# Mutating an antibody Fv against an alphaproteobacterial DNA-binding protein

The target was a DNA-binding protein from Alphaproteobacteria: MLSEIIDTNELARRTGTGATTWAKRRMLGHPHTPPFVKLGRSVRYRWSDVEAWLESRQRNSTSEAA

The starting Fv, with its heavy chain (HC) and light chain (LC) each numbered sequentially, was: VH: QVQLQESGPGLVKPSETLSLTCTVSGGSISDDDYDWGWIRQPPGKGLEWIGSIDFEGFSNYNPSLKSRVTISVDTSKNQFSLKMNSMTAADTAVYYCAREVYYEIPRRPDRVTSYFDYWGQGTLVTVSS VL: QSALTQPPSVSGAPGQRVAISCTGSSAGVGLRYDVHWYQQLPRTAPKLLIYGTSTRASGVPDRFSGSQSGTSASLVITGLQPEDEADYFCQSVDSSLKSDVFGTGTKVTVL

Predicted complex (target, then binder):
């Protein structure tokens, strides 16, 4: 596998949203949670999936603005 | 300093809908560090969590109440609200709004928990025919 | 039903030590998360007392302490004062229900 795998702390560093916020969203089933995998008790993100997810939110936010 | 204030009717008839609002001052409901919760306490009894909501409108509810509860948020007014359908005498209680703080448990990554650091004064709602 | 069990009441004379337990359901595995504690003085709203099992909230005297072991948590009040007469509630989370859970409450009486 050649895609970069990151943890929640690195996700927070790259996105500017706190690690606790990402973990809370994941625990609660919040719709603003990027794709993740569980490796045992660890949570990991494939960065390419997170980038695609972020891109889809940008395209949707313009059409869904109130 | 953050303050919370409940408002709404103190008397509700059986089968009707309770509607309460919590106004937040001294802080912003749009702060993504916090969720906003409703908790109730029947007279002389313990505390029961009703539900919580984030600034984006995502809510979680007590499973025992979920079928008749709706919590909503209005960030432009810095308020969040509770609606509870089909009220009965068993729903007579003091209703509190509170700010919920989440954090990760040390040495247990990705395990998150929460507490309520600021509470409103509470408002008594009586359900009486 | 998921609940945290506390003794209904405890009492002590001024200057004594009292302890309040908070225990997870016997059907569950016990406490999986940190336990928080609230003090409720008569006819007032609950006030955060201890969070993260053992961290005192701002302004809380050091005679209040919290701990957690295995299936239970404990709030201890040393040097009991008349103003400590109140109801005390523990709280935690049940992640399987995505639900906050309060304890049954303990009335502390100062003799």
């Amino acid at each position: 596998m050649l895609s970069e795998i990151i943890d929640t702390n690195e996700l927070a560093r790259r996105t500017g949203t706190g690690a606790t916020t990402w973990a809370k969203r994941r625990m609660l089933g919040h719709p603003h949670t990027p794709p993740f995998v569980k490796l045992g008790r660890s949570v990991r993100y494939r960065w390419s999936d997170v980038e695609a997810w972020l891109e889809s939110r940008q395209r949707n936010s313009t059409s869904e603005a109130a | 300093q953050v303050q919370l204030q409940e408002s709404g009717p103190g008397l509700v008839k059986p089968s009707e809908t309770l509607s309460l609002t919590c106004t937040v001052s001294g802080g912003s409901i749009s702060d993504d560090d916090y969720d906003w919760g409703w908790i109730r306490q029947p007279p002389g009894k313990g505390l029961e969590w009703i539900g919580s909501i984030d600034f984006e409108g995502f809510s979680n509810y007590n499973p025992s109440l979920k079928s008749r509860v709706t919590i909503s948020v209005d960030t432009s007014k810095n308020q969040f609200s509770l609606k509870m359908n089909s009220m009965t005498a068993a729903d007579t209680a003091v209703y509190y709004c509170a700010r919920e703080v989440y954090y990760e448990i040390p040495r247990r990554p990705d395990r998150v928990t929460s507490y309520f650091d600021y509470w409103g004064q509470g408002t008594l709602v009586t359900v009486s025919s | 039903q998921s609940a945290l069990t506390q003794p209904p009441s405890v009492s002590g004379a001024p200057g004594q030590r009292v302890a309040i337990s908070c225990t997870g359901s016997s059907a569950g595995v016990g406490l999986r998360y940190d336990v928080h504690w609230y003090q409720q003085l008569p006819r007032t709203a609950p006030k955060l007392l201890i969070y993260g099992t053992s961290t005192r909230a701002s302004g809380v005297p050091d005679r209040f302490s919290g701990s957690q072991s295995g299936t239970s948590a404990s709030l201890v009040i040393t040097g009991l004062q008349p103003e400590d007469e109140a109801d005390y509630f523990c709280q935690s989370v049940d992640s399987s229900l995505k639900s906050d859970v309060f304890g049954t409450g303990t009335k502390v009486t100062v003799l």

All structures and effects on binding were computed predictions, and none was measured.

## Variant 1: HC D54T

HC D54T was predicted to bind more loosely than the starting design, which served as the current lead. The mutation replaced a CDR-H2 carboxylate with a neutral, branched side chain. Neither design could be placed reliably on the target, so no contact explained the decline.

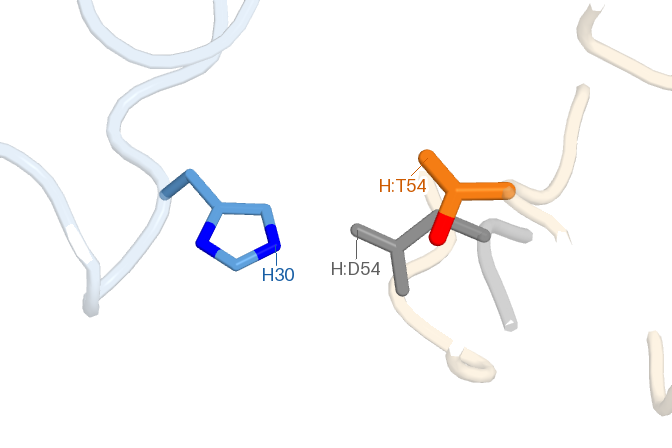
HC D54T is shown with the old side chain in gray, the new one in orange and target His30 in blue. Dashes in these pictures mark polar contacts in a single prediction; the description keeps to bonds found in a majority of the models.

## Variant 2: HC F58W

Modelling HC F58W suggested essentially unchanged binding, and the lead stayed. The binding mode remained uncertain, but this CDR-H2 position appeared to tolerate a larger aromatic ring.

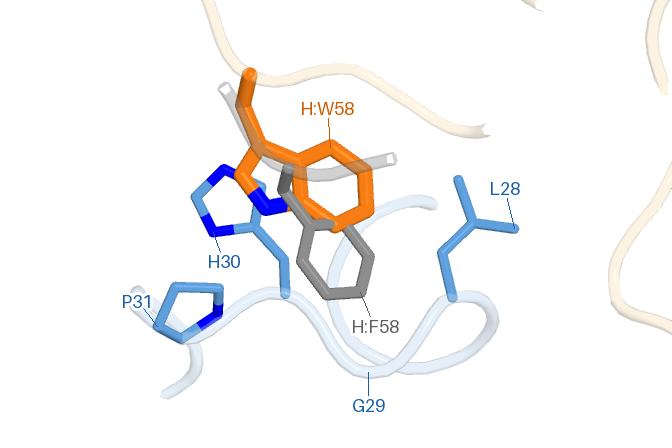
HC F58W is shown with target Leu28, Gly29, His30 and Pro31.

## Variant 3: HC D33Y, Y34F and V112S

Introducing HC D33Y, Y34F and V112S brought a decline in predicted binding. CDR-H1 traded an acid for a ring and lost a neighbouring hydroxyl, while CDR-H3 exchanged a hydrophobic side chain for a polar one. Without a dependable structure, the cause stayed unknown.

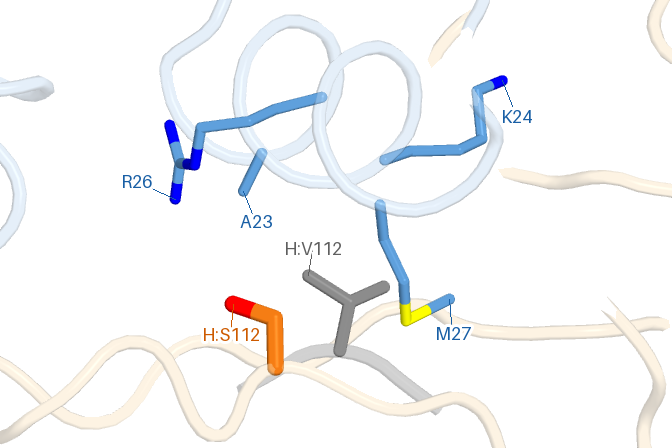
HC V112S is shown with target Ala23, Lys24, Arg26 and Met27.

## Variant 4: HC F58N

Swapping in HC F58N left the Fv a weaker predicted binder. Contacts again could not be assigned. Since tryptophan had been tolerated where the small, polar asparagine was not, the position seemed to prefer an aromatic side chain.

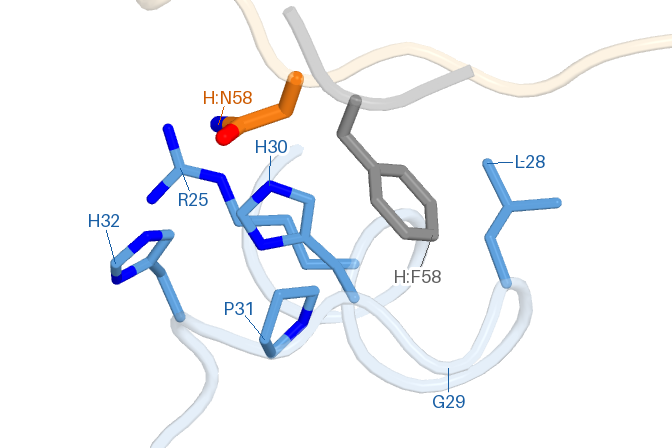
HC F58N is shown with target Arg25 and Leu28 through His32.

## Variant 5: HC D54K and E104L

For HC D54K with E104L, the computed verdict was an impaired binder. One mutation reversed a charge in CDR-H2, and the other made an acidic CDR-H3 position hydrophobic. Both variants lacking HC Asp54 had fared worse, which cast suspicion on D54K, although no reliable structure supported that inference.

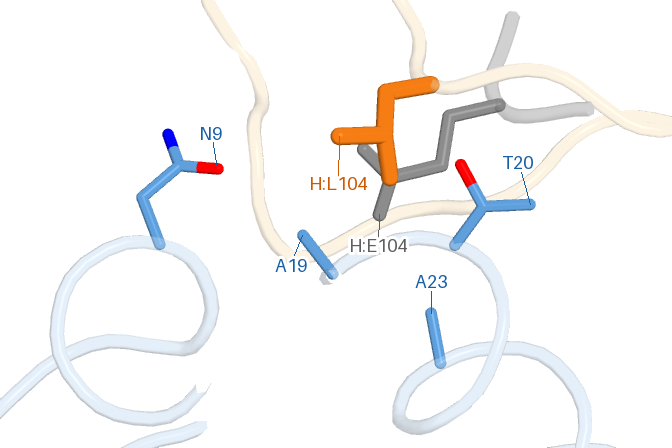
HC E104L is shown with target Asn9, Ala19, Thr20 and Ala23.

## Variant 6: HC N60V and Y102W

Under HC N60V and Y102W, predicted affinity rose sharply, and this variant became the current lead.

The Fv now took up a well-defined position on the target. HC Val60 in CDR-H2 rested against target Leu28, while HC Trp102 in CDR-H3 lay across Lys24, Met27 and Leu28 of a target helix. Methionine, leucine and the hydrocarbon stem of lysine offer a greasy surface, which plausibly suited valine better than asparagine, and a broad indole better than a phenol. The mutations arrived together, so the credit belonged to the pair.

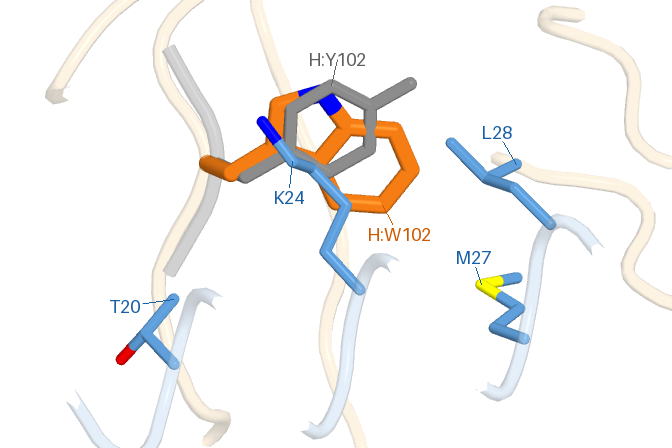
HC Y102W is shown with target Thr20, Lys24, Met27 and Leu28.

## Variant 7: HC W102F and D110G

HC W102F with D110G was predicted to bind far more loosely than the current lead. In the lead, HC Asp110 of CDR-H3 formed a salt bridge with target Arg26, hydrogen-bonded to target Thr8, and nestled against target Arg26 and Val43. This variant removed that side chain and also shrank the ring covering target Lys24, Met27 and Leu28. No reliable binding mode remained, perhaps because two anchors had been weakened at once.

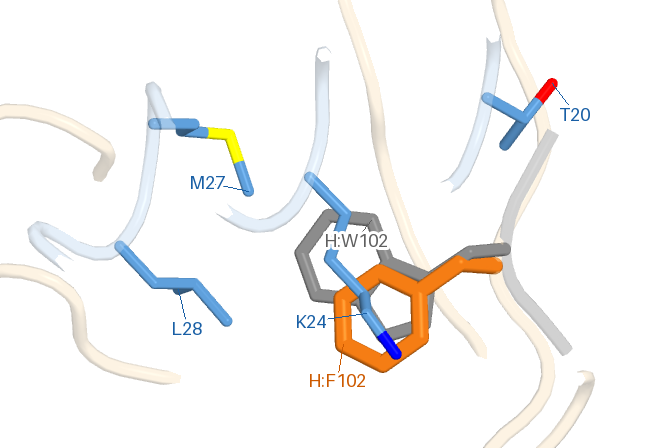
HC W102F is shown with target Thr20, Lys24, Met27 and Leu28.

## Variant 8: HC D110G

Modelling HC D110G alone suggested poorer binding. Glycine only grazed target Ala23 and Arg26, and the aspartate's salt bridge and hydrogen bond were gone. The decline was smaller than in variant 7, implying that HC W102F had added damage of its own there.

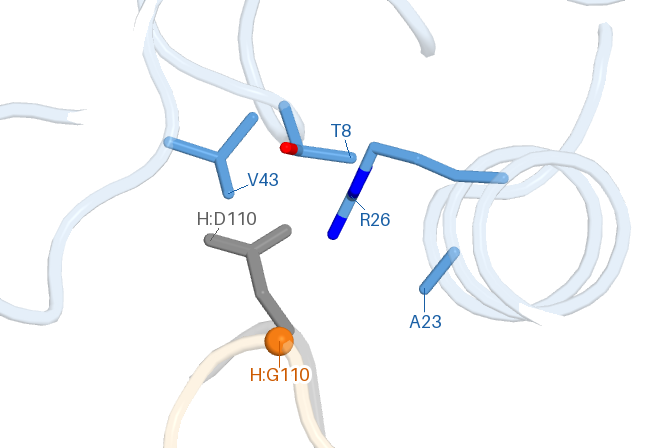
HC D110G is shown with target Thr8, Ala23, Arg26 and Val43.

## Variant 9: HC F58D and Y103F, LC V93L

Introducing HC F58D and Y103F with LC V93L produced a steep decline in predicted binding, and the Fv could no longer be positioned with confidence. In the lead, HC Phe58 lay against target Leu28, His30 and Pro31, LC Val93 in CDR-L3 met target Met27, and HC Tyr103 only brushed target Thr20. Replacing a well-packed ring with a small acid was a plausible cause, consistent with HC F58N, but it was not isolated.

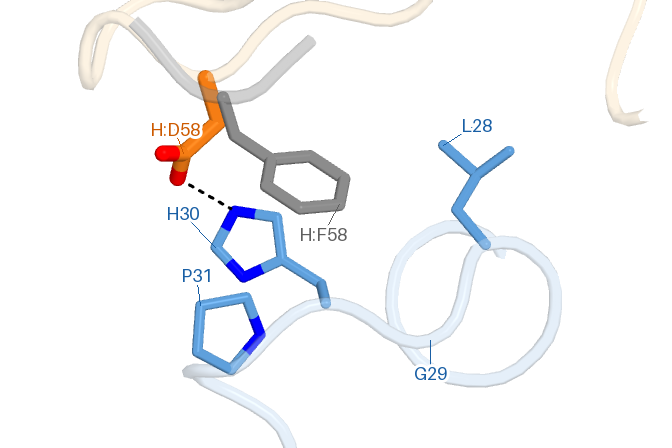
HC F58D is shown with target Leu28, Gly29, His30 and Pro31.

## Variant 10: HC E56D and D110N, LC Y33W

Swapping in HC E56D and D110N with LC Y33W gave a weaker predicted binder. HC Glu56 in CDR-H2 had formed a salt bridge with target Arg25, whereas the shorter aspartate only skimmed target Arg25, His30 and His32. HC Asn110 hydrogen-bonded to target Thr8 and Arg26 and still leaned on target Val43, but a neutral amide could not keep the salt bridge.

LC Trp33 in CDR-L1 touched target Met27 as the tyrosine had, while LC Val93 and Ser95 lost their hold on it. Either the missing charge pairs or this disturbed packing could have contributed.

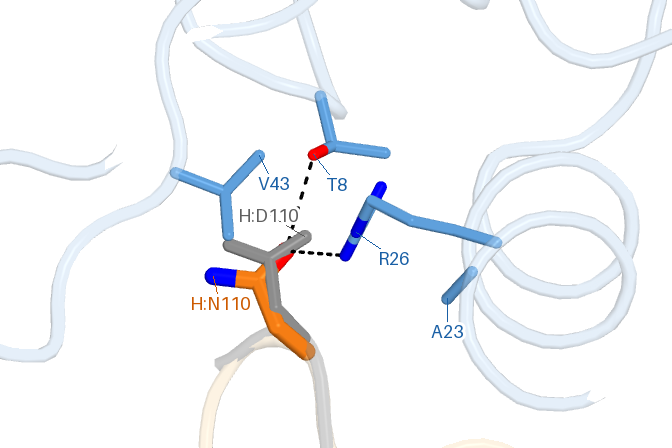
HC D110N is shown with target Thr8, Ala23, Arg26 and Val43.

## Variant 11: HC E56D and F58Y

For HC E56D with F58Y, the computed verdict was an equivalent binder, and neither mutation was kept. This time HC Asp56 preserved the salt bridge with target Arg25, so the shorter acid could reach it in some settings. HC Tyr58 stayed against target His30 and Pro31 and hydrogen-bonded to the backbone of target Leu28 and Gly29. Such bonds often replace bonds to water, which may explain the lack of a net gain.

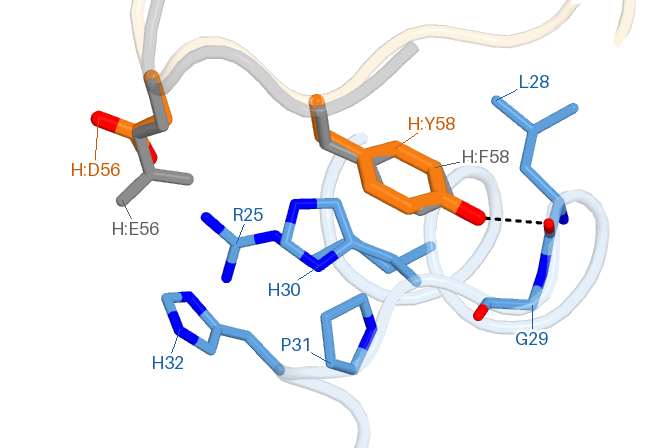
HC F58Y and E56D are shown with target Arg25 and Leu28 through His32.

## Variant 12: HC F55D and E104L, LC V29G

Under HC F55D and E104L with LC V29G, predicted affinity moved upward, and all three entered the current lead.

HC position 55 and LC position 29 had no lasting target contact before or after. HC Glu104 had only brushed target Thr20, whereas leucine settled against target Ala19 and Thr20, whose methyl groups suit a nonpolar partner. Elsewhere, HC Asp110 gained a hydrogen bond to the backbone of target Val43, and HC Val112 lost its packing with target Thr20. The leucine offered the most direct explanation, but it was never tested alone, and alongside HC D54K it had been part of a poorer variant.

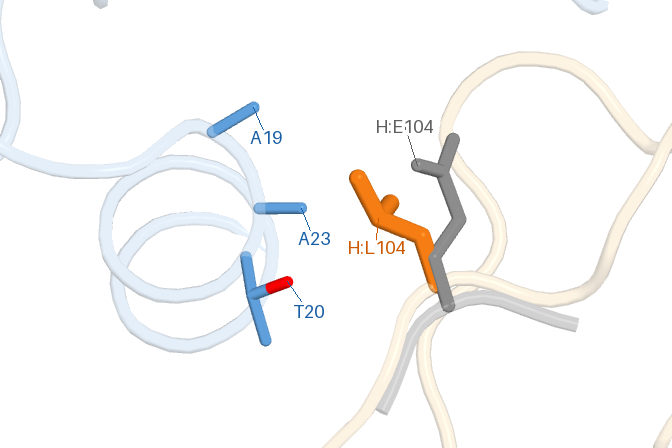
HC E104L is shown with target Ala19, Thr20 and Ala23.

## Variant 13: HC W102Y and Y103S, LC K98Y

HC W102Y and Y103S with LC K98Y were predicted to make binding far looser than in the current lead. HC Tyr102 retained contact with target Lys24 but gave up target Met27 and Leu28. HC Ser103, like the tyrosine before it, hardly reached target Thr20. In CDR-L3, LC Tyr98 kept the lysine's contact with target Leu28 and added target Met27, which LC Tyr33 lost.

HC Asp110 also shifted its packing from target Arg26 to Ser42, while gaining a backbone hydrogen bond to that arginine. The new contacts probably could not make up for the missing indole, although the three mutations were not separated.

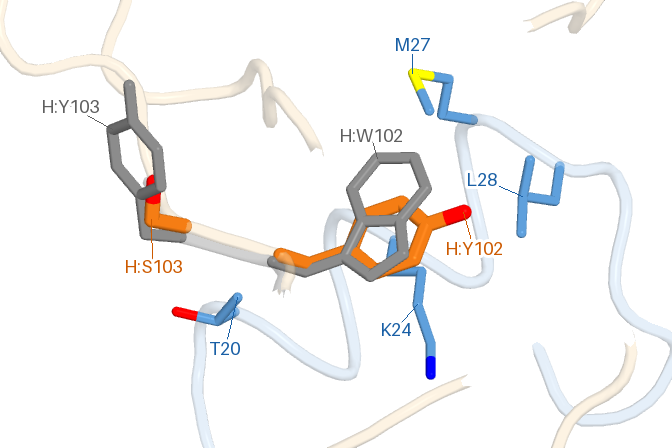
HC W102Y and Y103S are shown with target Thr20, Lys24, Met27 and Leu28.

## Variant 14: HC D32E

Modelling HC D32E suggested about the same binding, so the lead stood. Neither acid at this CDR-H1 position engaged the target consistently, and an extra methylene apparently made little difference.

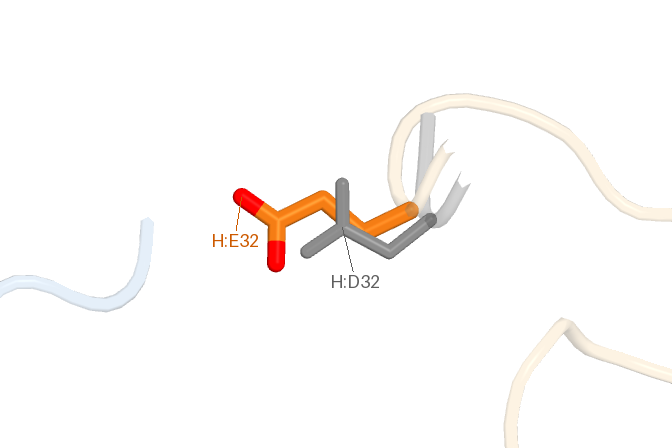
HC D32E is shown with no target residue near enough to draw.

## Variant 15: LC Y33N

Introducing LC Y33N brought an improvement in predicted binding, and it joined the current lead. The tyrosine had rested on target Met27, while asparagine made no persistent contact. Packing also fell away between LC Val93 and target Met27, and between HC Asp110 and target Arg26. The gain belonged to this single mutation, but the contacts did not explain it.

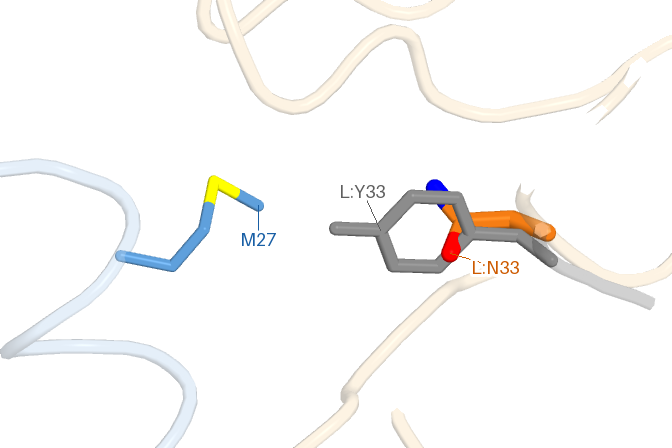
LC Y33N is shown with target Met27.

## Variant 16: HC V60N, LC G28D and V93F

Swapping in HC V60N with LC G28D and V93F left a roughly equal predicted binder, and the lead was retained. HC Asn60 only grazed target Leu28, where valine had fitted closely. Conversely, LC Phe93 pressed against target Met27, which valine had scarcely reached. LC position 28 had no steady contact either way.

HC Asp110 regained its packing with target Arg26, and LC Ser95 lost target Met27. Gains and losses may have cancelled. That HC position 60 could revert here suggested that Y102W had mattered more in variant 6.

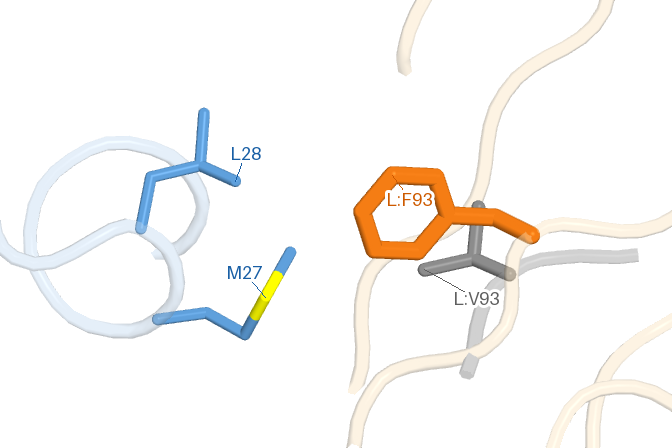
LC V93F is shown with target Met27 and Leu28.

## Variant 17: HC W102R and Y103L, LC K98A

For HC W102R and Y103L with LC K98A, the computed verdict was a severely impaired binder, with no trustworthy placement on the target. A flexible cation replaced the indole that had covered target Lys24, Met27 and Leu28, and it may have been repelled by that lysine. LC K98A removed most of a side chain touching target Leu28, while HC Tyr103 had made only a glancing contact. Losing the tryptophan was again the likeliest cause, though unproven.

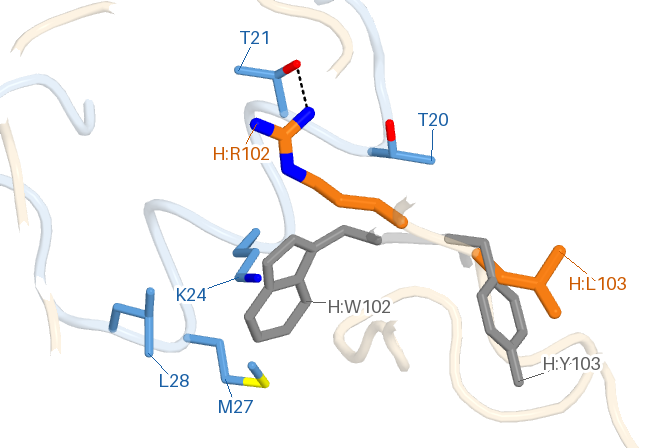
HC W102R and Y103L are shown with target Thr20, Thr21, Lys24, Met27 and Leu28.

## Variant 18: HC D110I

Under HC D110I, predicted affinity fell sharply. The aspartate had paired with target Arg26, hydrogen-bonded to target Thr8 and the backbone of target Val43, and rested against that valine. Isoleucine held no stable contact. Together with the glycine and asparagine variants, this suggested that the site called for a negatively charged hydrogen-bond acceptor.

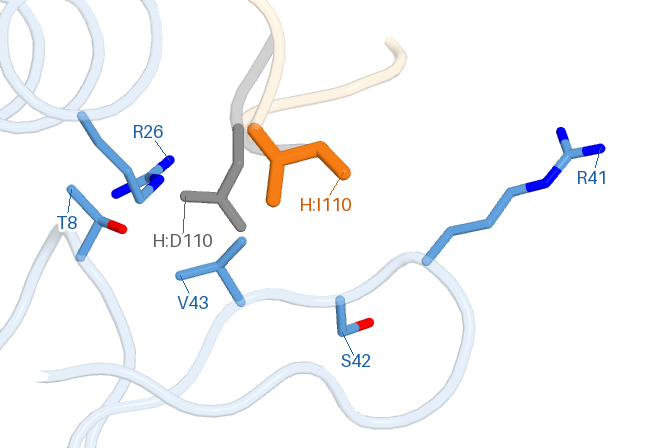
HC D110I is shown with target Thr8, Arg26, Arg41, Ser42 and Val43.

## The best design

Variant 15 was the best overall, carrying HC F55D, N60V, Y102W and E104L with LC V29G and Y33N. It was predicted to bind far better than the start, with moderate confidence in the modelled interface.

Its sequence was: VH: QVQLQESGPGLVKPSETLSLTCTVSGGSISDDDYDWGWIRQPPGKGLEWIGSIDDEGFSVYNPSLKSRVTISVDTSKNQFSLKMNSMTAADTAVYYCAREVWYLIPRRPDRVTSYFDYWGQGTLVTVSS VL: QSALTQPPSVSGAPGQRVAISCTGSSAGGGLRNDVHWYQQLPRTAPKLLIYGTSTRASGVPDRFSGSQSGTSASLVITGLQPEDEADYFCQSVDSSLKSDVFGTGTKVTVL

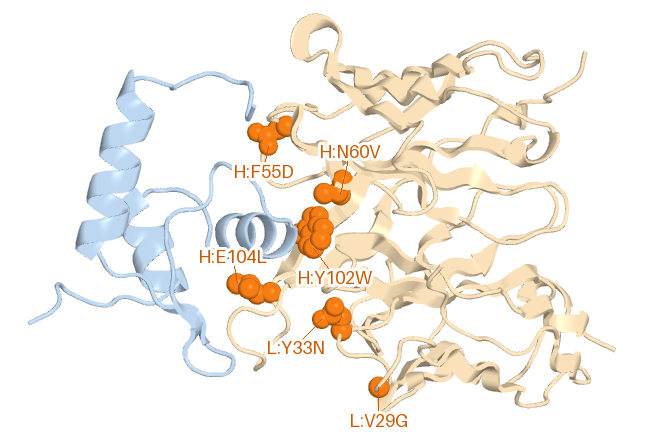
The whole final complex is shown with the target in pale blue, the binder in pale orange and the side chains that differ from the start as orange spheres.

## What the predictions favored

On the target's helical patch of Lys24, Met27 and Leu28, the predictions favored tryptophan at HC 102. HC Val60 and Val112 and LC Ser95 and Lys98 also packed around this patch, and HC Asp35 paired with target Lys24. Nearby, leucine at HC 104 appeared to suit target Ala19 and Thr20.

The best-isolated preference was for aspartate at HC 110, facing target Thr8, Arg26 and Val43. In CDR-H2, the predictions favored an aromatic ring at HC 58 against target Leu28, His30 and Pro31. They also supported aspartate at HC 54, hydrogen-bonded to target His30, and were consistent with an acid at HC 56 reaching target Arg25.

The changes to avoid, by these predictions, were removing the carboxylate at HC 110 or 54, putting a small polar residue at HC 58, and replacing HC Trp102, although that last change was only tested in combinations. More contact was not always favored: at LC 33, asparagine did better than a tyrosine that touched the target.